# A nanobody against bacterial guanylate kinase

Target, bacterial guanylate kinase: MTRPKRGVMIIVSAPSGAGKTTLCRELLKIVPALRFSVSYTTRPPRHREKNGKDYFFVSPEEFERMERRGEFIEREEIFGNLYGTSRKNIDSMLASGDDVLLDVDTRGAKNLKQALNEGIYVFILPPSLQALEERLKRRGSEDEPSMIRRLERAVDEINDNYWYDYIIFNDRVKTSVSVLQSIYVAEKNRRIRQLDKVAEVIRSKEAGRTDGKNYR

Starting nanobody, numbered sequentially along the chain: QVQLQESGGGLVQAGGSLRLSCAASGRTDDIIFMGWFRQAPGKEREFVAAIDVETGRTNYADSVKGRFTISRDNAKNTVYLQMNSLKPEDTAVYYCAALVPIWRGFRETYWGQGTQVTVSS

Computed backbone of the complex, before any changes:
Amino acid sequence: MTRPKRGVMIIVSAPSGAGKTTLCRELLKIVPALRFSVSYTTRPPRHREKNGKDYFFVSPEEFERMERRGEFIEREEIFGNLYGTSRKNIDSMLASGDDVLLDVDTRGAKNLKQALNEGIYVFILPPSLQALEERLKRRGSEDEPSMIRRLERAVDEINDNYWYDYIIFNDRVKTSVSVLQSIYVAEKNRRIRQLDKVAEVIRSKEAGRTDGKNYR
Amino acid sequence: QVQLQESGGGLVQAGGSLRLSCAASGRTDDIIFMGWFRQAPGKEREFVAAIDVETGRTNYADSVKGRFTISRDNAKNTVYLQMNSLKPEDTAVYYCAALVPIWRGFRETYWGQGTQVTVSS
Repeated sequence: MTRPKRGVMIIVSAPSGAGKTTLCRELLKIVPALRFSVSYTTRPPRHREKNGKDYFFVSPEEFERMERRGEFIEREEIFGNLYGTSRKNIDSMLASGDDVLLDVDTRGAKNLKQALNEGIYVFILPPSLQALEERLKRRGSEDEPSMIRRLERAVDEINDNYWYDYIIFNDRVKTSVSVLQSIYVAEKNRRIRQLDKVAEVIRSKEAGRTDGKNYR
Repeated sequence: QVQLQESGGGLVQAGGSLRLSCAASGRTDDIIFMGWFRQAPGKEREFVAAIDVETGRTNYADSVKGRFTISRDNAKNTVYLQMNSLKPEDTAVYYCAALVPIWRGFRETYWGQGTQVTVSS
């Protein structure tokens, strides 16, 4: 009996307004084997949040200790609180054969690629810049100069992140989730990930040649 | 889903004071932090101050500690940034922001339109 094959890590990034959260949520509903990566944070938990499910809630002192030990693949500061993705937790999940979904921004994804040289990187885009503009308007009020600057940053982000393995243009959630699922299924079946099974099939044929009988 | 409206920016001489306001509307019950960021020309947007909506705890960037104070009026869903001892390097567009947790660690940041603060020497 062989050890569990190392799981697949799928990293999803998107500019704001591209619908990343919705796609990740829907994918996790239809692929029960896929585990979402849970970040560490120094902010206190809220009423409905549970440790280990929404976040790992830790003190600033513990976060700093973890950071000094190099435990975070990615960290950021948001509203004065720290957020980090644990390398050890991700490695443990993958080593046990779990497939892991990571939700990180493009800077974090670049850091992950450089640090691990592992994973399937998927960039989510709106179907057009017009669609991005409309989604951004619905989330908040924007004056024309502010909207132009945000759209220019989105274009720059796309250009700077062309290195991703896959790009999904998220127009319809159902279709985009199907594409994400297809990527996951395809990556699980790469030749290199099937070598143990091929060897098992070959050994099965060789085992059929019993000693001294030379059956064919 | 959350709309943010800033006010109170303007032109002020070095050493002076301004008070910014930000009113939140829409689905405000899920907001866990409100705060202020700023962006000077040619620079990235940077954190200024935040207040925990539930506990009242505040966080400040080092560059503004002791000079700026963030506060909140829970009844009005409004946060204020009192800016004292202003310096020319405080010149920027100031953005109100709200953080909303969505699901299983996902989060969303909502932004206001920005208000210009100009500090003359």

All structures and binding effects described here are computed, not measured.

## CDR3 and the target's strands and loops

The first variant, T109S, is predicted to bind worse than the starting sequence and is dropped. In CDR3, Thr109 rests against the target's Phe79 and makes a backbone hydrogen bond to its Arg139. With serine, the model cannot place the nanobody reliably. Serine keeps the hydroxyl but lacks the methyl group, so the loss may be nonpolar contact with Phe79.

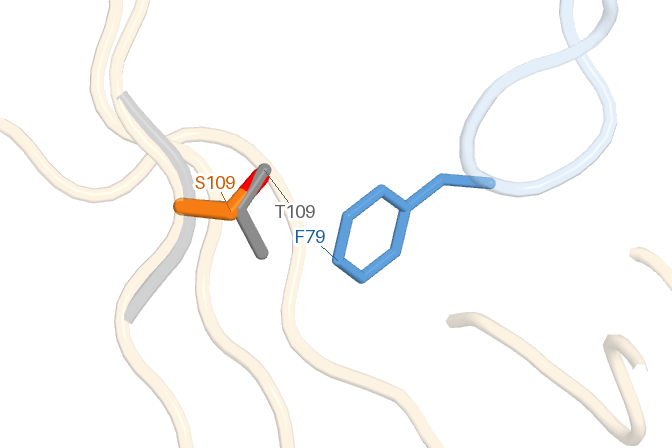
T109S overlaid on the starting pose near the target's Phe79, with the old side chain gray, the new one orange and target residues blue. Throughout, dashed lines are the polar contacts of just the one model drawn; the text goes by what most predictions agree on, which may be fewer bonds.

G105R comes out ahead in the prediction and becomes the parent sequence. Gly105 offers only a backbone hydrogen bond to the target's Tyr55. Arginine lies along the target's Phe36 and Tyr55, forms a salt bridge with Glu74, and hydrogen-bonds to Ser39 and the backbone of Asp103. A long side chain with a positive tip appears well suited to this partly aromatic, partly acidic site.

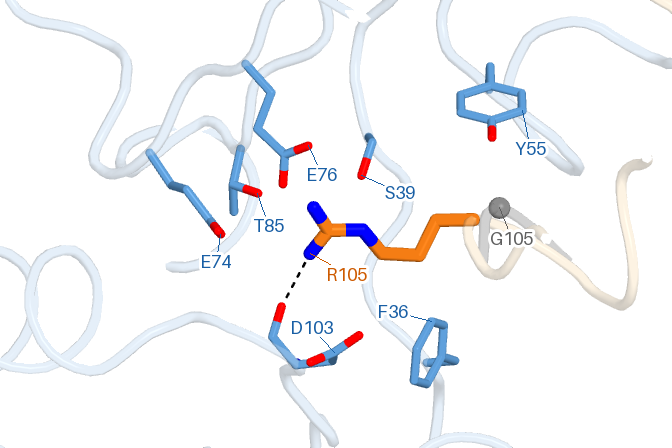
G105R among target residues including Phe36, Ser39, Tyr55, Glu74 and Asp103.

With L99K, the nanobody is far less likely to bind, by the model, and the parent sequence stands. Leu99 sits against the target's Ile78 and Phe79, whereas the lysine variant has no dependable binding position. Burying a charge against these hydrophobic residues is probably costly.

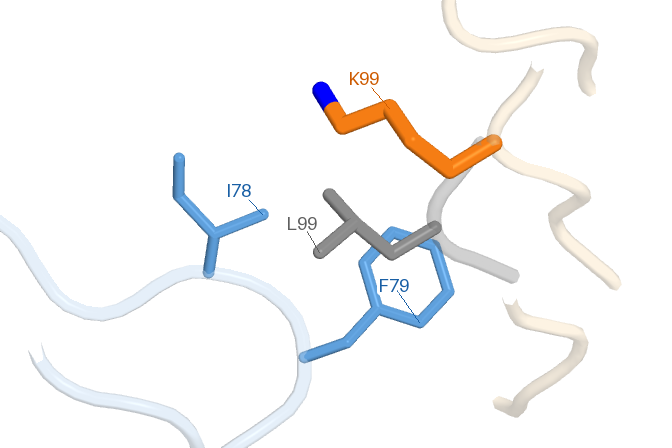
L99K beside the target's Ile78 and Phe79.

## CDR1 and the target's Arg46 loop

The pair I32Y and R105G underperforms in silico and is set aside. In CDR1, tyrosine gains a backbone hydrogen bond to the target's Arg46 but loses isoleucine's contact with Arg43. Glycine at 105 gives up the arginine's polar network and only grazes the target's Tyr55. Undoing the earlier gain is a plausible cause, though the tyrosine's share is unknown.

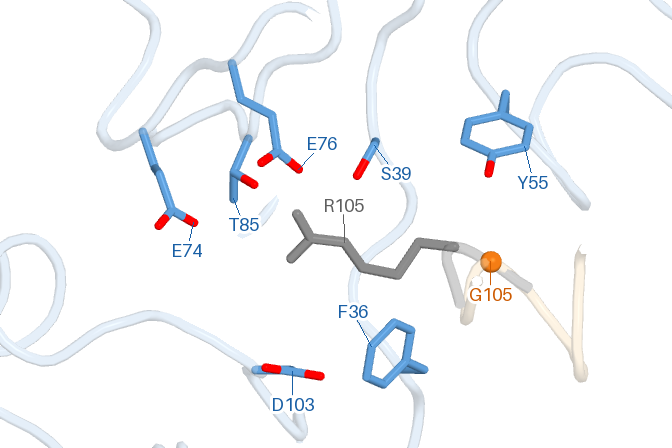
R105G with target residues including Phe36, Ser39, Tyr55, Glu74 and Asp103.

Together, I32L and R104K are predicted to improve binding, and both enter the parent sequence. Like tyrosine, Leu32 touches the target's Arg46 and hydrogen-bonds to it through the backbone, while the Arg43 contact fades. Lys104 lets go of the target's Phe36, which Arg104 touches. These small shifts do not clearly explain the gain, and neither substitution can be credited alone.

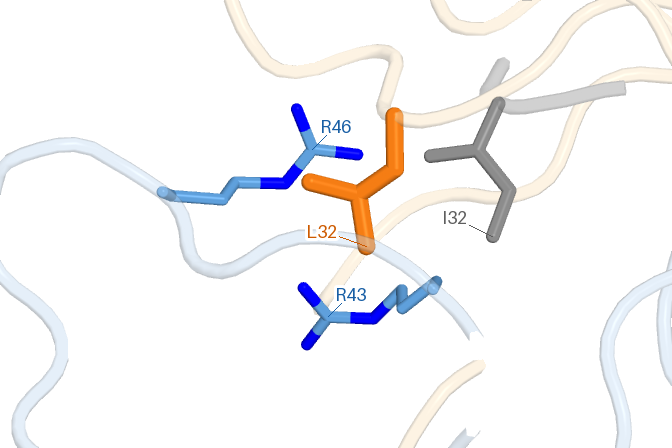
I32L next to the target's Arg43 and Arg46.

A variant carrying G35F and E54Y falls far behind in the prediction and is discarded. In the parent sequence, Gly35 lies at the edge of the target's Phe79, while Glu54 in CDR2 forms a salt bridge with the target's Arg46 and hydrogen-bonds to His47. No reliable complex emerges for the variant. Phenylalanine may crowd the space around Phe79, tyrosine removes the charge pairing, and either could be responsible.

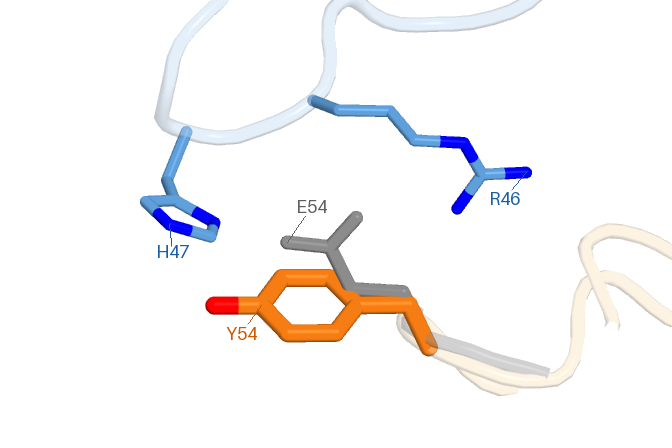
E54Y overlaid on the parent pose near the target's Arg46 and His47.

## The helix contact and CDR2

W103Q is predicted to impair binding, so tryptophan stays. The nanobody's Trp103 leans on Arg25 and Leu28 in a target helix, and glutamine touches Lys29 instead. The nanobody's Lys104 moves against Leu28, but a smaller, polar side chain at 103 probably cannot replace the broad face of the indole ring.

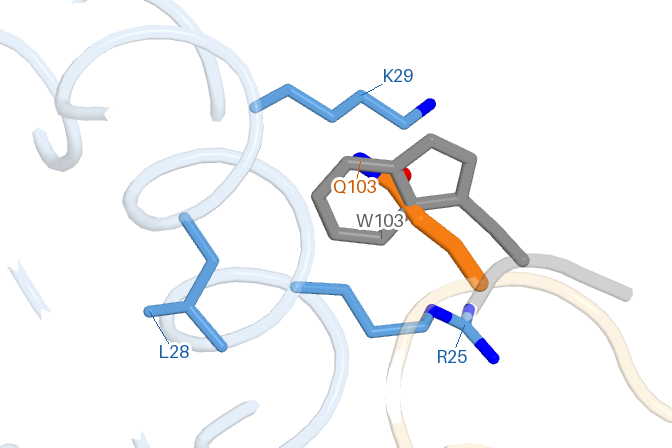
W103Q by the target's Arg25, Leu28 and Lys29.

D52T outperforms the parent sequence in silico and replaces it. Asp52 forms a salt bridge with the target's Arg46, whereas threonine makes no lasting contact. The nanobody also loses Glu54's salt bridge to Arg46, Asn59's hydrogen bond to the Phe79 backbone and Leu99's contact with Ile78. The contacts do not explain this result, which cautions against assuming that every salt bridge helps.

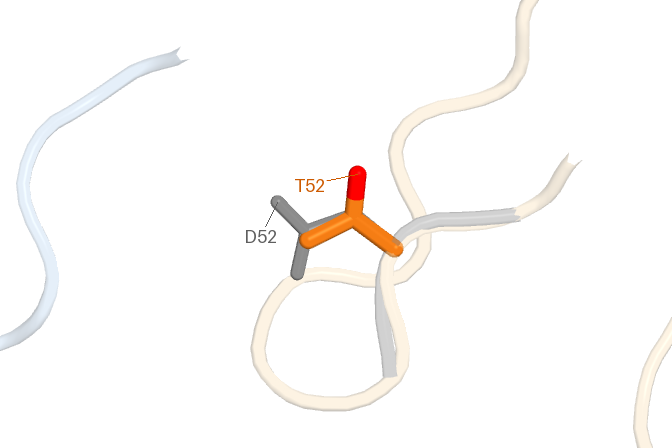
D52T with the earlier nanobody overlaid on the new pose and no target residue near enough to draw.

Combining A50I with F106W makes the nanobody much less likely to bind, by the model, and neither is kept. Ala50 meets the target's Phe79, and Phe106 nestles among its Lys20, Thr21, Cys24, Phe36 and Asp103. The variant's placement is uncertain. Both substitutions add bulk at existing contacts, so overfilling one or both sites is a reasonable guess.

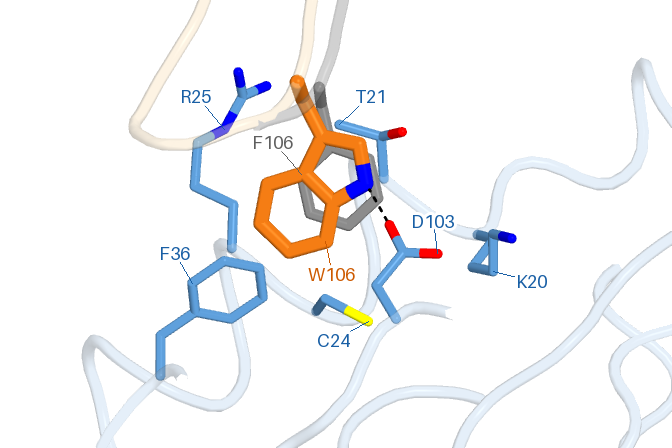
F106W among target residues including Lys20, Thr21, Cys24, Phe36 and Asp103.

## Around the target's Phe79 and Pro44

M34L leaves predicted binding about the same, and the parent sequence is retained. Methionine and leucine both merely brush the target's Phe79, so this conservative exchange in CDR1 has little contact to alter.

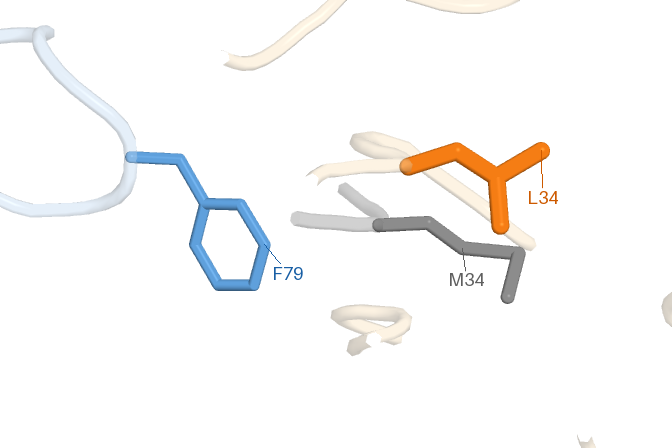
M34L near the target's Phe79.

The L99I variant is predicted to bind worse and is not carried forward. Isoleucine still reaches the target's Phe79, but the nanobody's Thr109 loses its own contact with that ring. Branching closer to the backbone may disturb the fit of neighbors, which suggests that shape matters here as well as hydrophobicity.

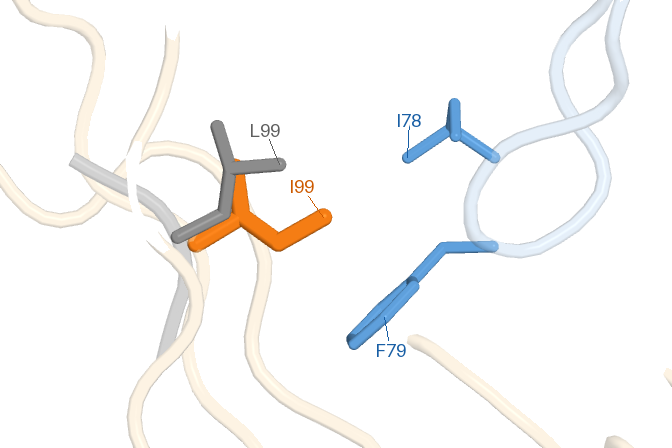
L99I beside the target's Ile78 and Phe79.

For R57Q, the prediction is essentially level, and the parent sequence keeps its arginine. Both side chains lie against the target's Pro44, so this CDR2 contact does not seem to need a charge.

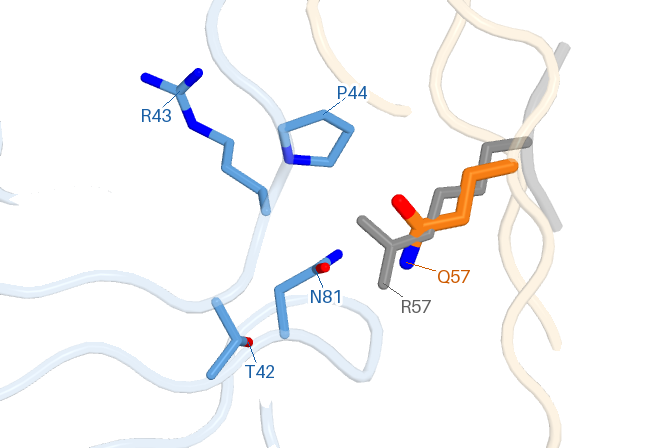
R57Q near the target's Thr42, Arg43, Pro44 and Asn81.

M34L together with T52F comes out ahead in the prediction, giving a new parent sequence. Leu34 remains marginal, but Phe52 reaches the target's Pro44 and Arg46, where threonine has no lasting partner. The nanobody's Glu54 also settles against Arg46 and His47, and Leu99 regains Ile78. Because M34L alone is neutral, the phenylalanine probably supplies the gain. An aromatic face suits both a proline ring and an arginine side chain.

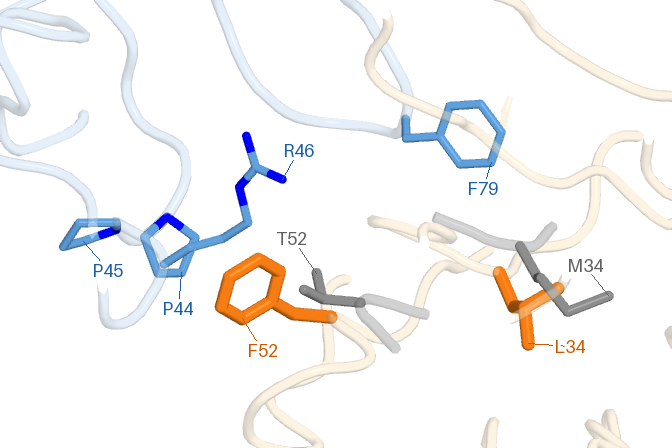
T52F and M34L with the target's Pro44, Pro45, Arg46 and Phe79.

## The interface rim and CDR3

Y110P underperforms in silico, so tyrosine is retained. Tyr110 has no persistent target contact in the parent sequence, and proline only skims the target's Ser141. Meanwhile, the nanobody's Asn59 trades a hydrogen bond to the Gly80 backbone for one to Asn81. Direct contacts explain little, but proline may distort the base of CDR3.

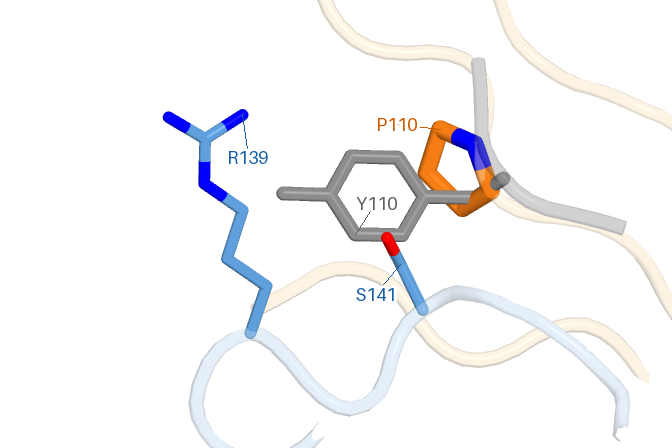
Y110P near the target's Arg139 and Ser141.

L34M paired with E54V is predicted to impair binding and is dropped. Glu54 lies against the target's Arg46 and His47 and hydrogen-bonds to the His47 backbone, while valine hardly reaches Arg46. The nanobody's Asn59 also loses its bond to the target's Gly80. Since methionine and leucine appear interchangeable at 34, the short, nonpolar valine is the likelier cause.

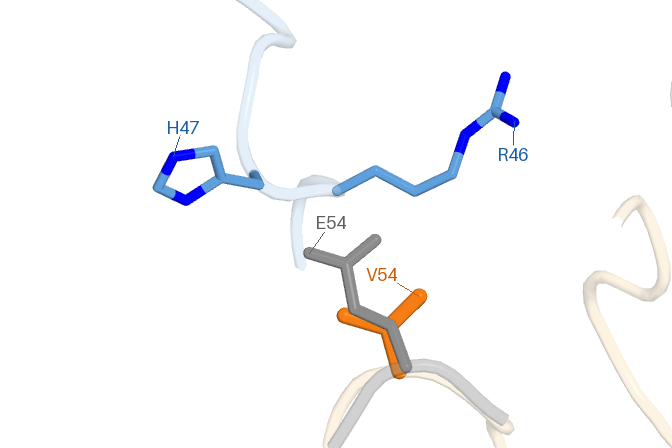
E54V by the target's Arg46 and His47.

With I102F and W103D, the nanobody is predicted to bind far worse, and the parent sequence holds. Phe102 makes firmer contact with the target's Arg25 than isoleucine does. Aspartate at 103, however, loses tryptophan's hold on the target's Thr21, Cys24, Arg25, Leu28 and Phe36. The nanobody shifts, and its Arg105 parts from the target's Glu74 and Thr85. Alongside W103Q, this points to tryptophan as an anchor, although I102F may contribute to the loss.

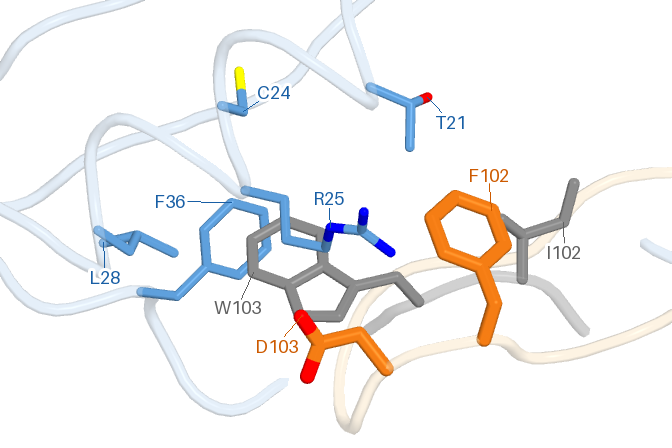
W103D and I102F with the target's Thr21, Cys24, Arg25, Leu28 and Phe36.

The combination of L99H and Y110G comes out far behind in the prediction and is rejected. His99 still touches the target's Ile78 and Phe79, position 110 stays free of the target, and the nanobody's Asn59 again switches from Gly80 to Asn81. Such modest changes do not account for so large a drop. Histidine may be too polar for the site, or glycine may loosen CDR3.

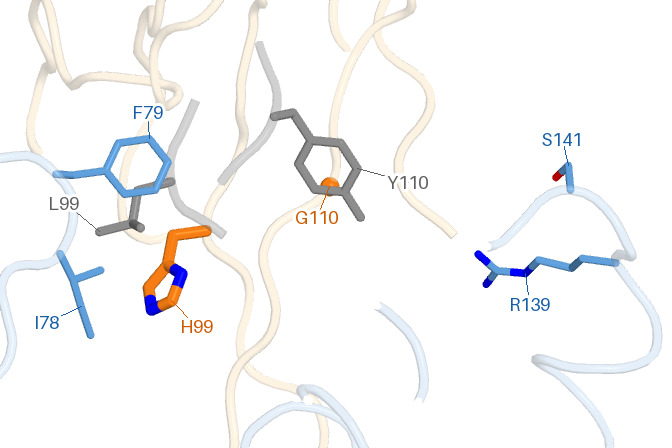
L99H and Y110G with the target's Ile78, Phe79, Arg139 and Ser141.

## The whole interface

The best design carries I32L, M34L, D52F, R104K and G105R. It is predicted to bind far better than the starting nanobody, and its interface is modelled with confidence.

Final sequence: QVQLQESGGGLVQAGGSLRLSCAASGRTDDILFLGWFRQAPGKEREFVAAIFVETGRTNYADSVKGRFTISRDNAKNTVYLQMNSLKPEDTAVYYCAALVPIWKRFRETYWGQGTQVTVSS

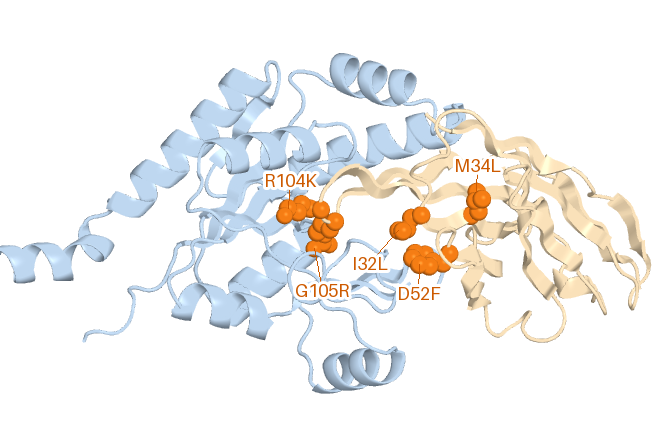
The final complex, with the target pale blue, the nanobody pale orange and side chains that differ from the start as orange spheres.

The predictions favor a close, largely nonpolar cradle for the target's Phe79, built from the nanobody's Phe33, Phe37, Phe47, Ala50, Ala97, Leu99 and Thr109. Leucine fares best among the residues tried at 99, and threonine beats serine at 109. Variants with added bulk at 35 or 50 fare badly, though each carries a second substitution.

At the target's helix and Phe36, the model favors the aromatic anchors Trp103 and Phe106. Beside them, Arg105 reaches the target's Ser39, Glu74, Thr85 and Asp103, while Arg107 pairs with its Glu76. The target's loop from Pro44 to His47 appears to prefer an aromatic ring at nanobody position 52 and the hydrogen-bonding glutamate at 54.

Positions 34 and 57 tolerate the exchanges tried. The predictions argue against charge at 99, smaller polar residues at 103, glycine at 105 and proline at 110.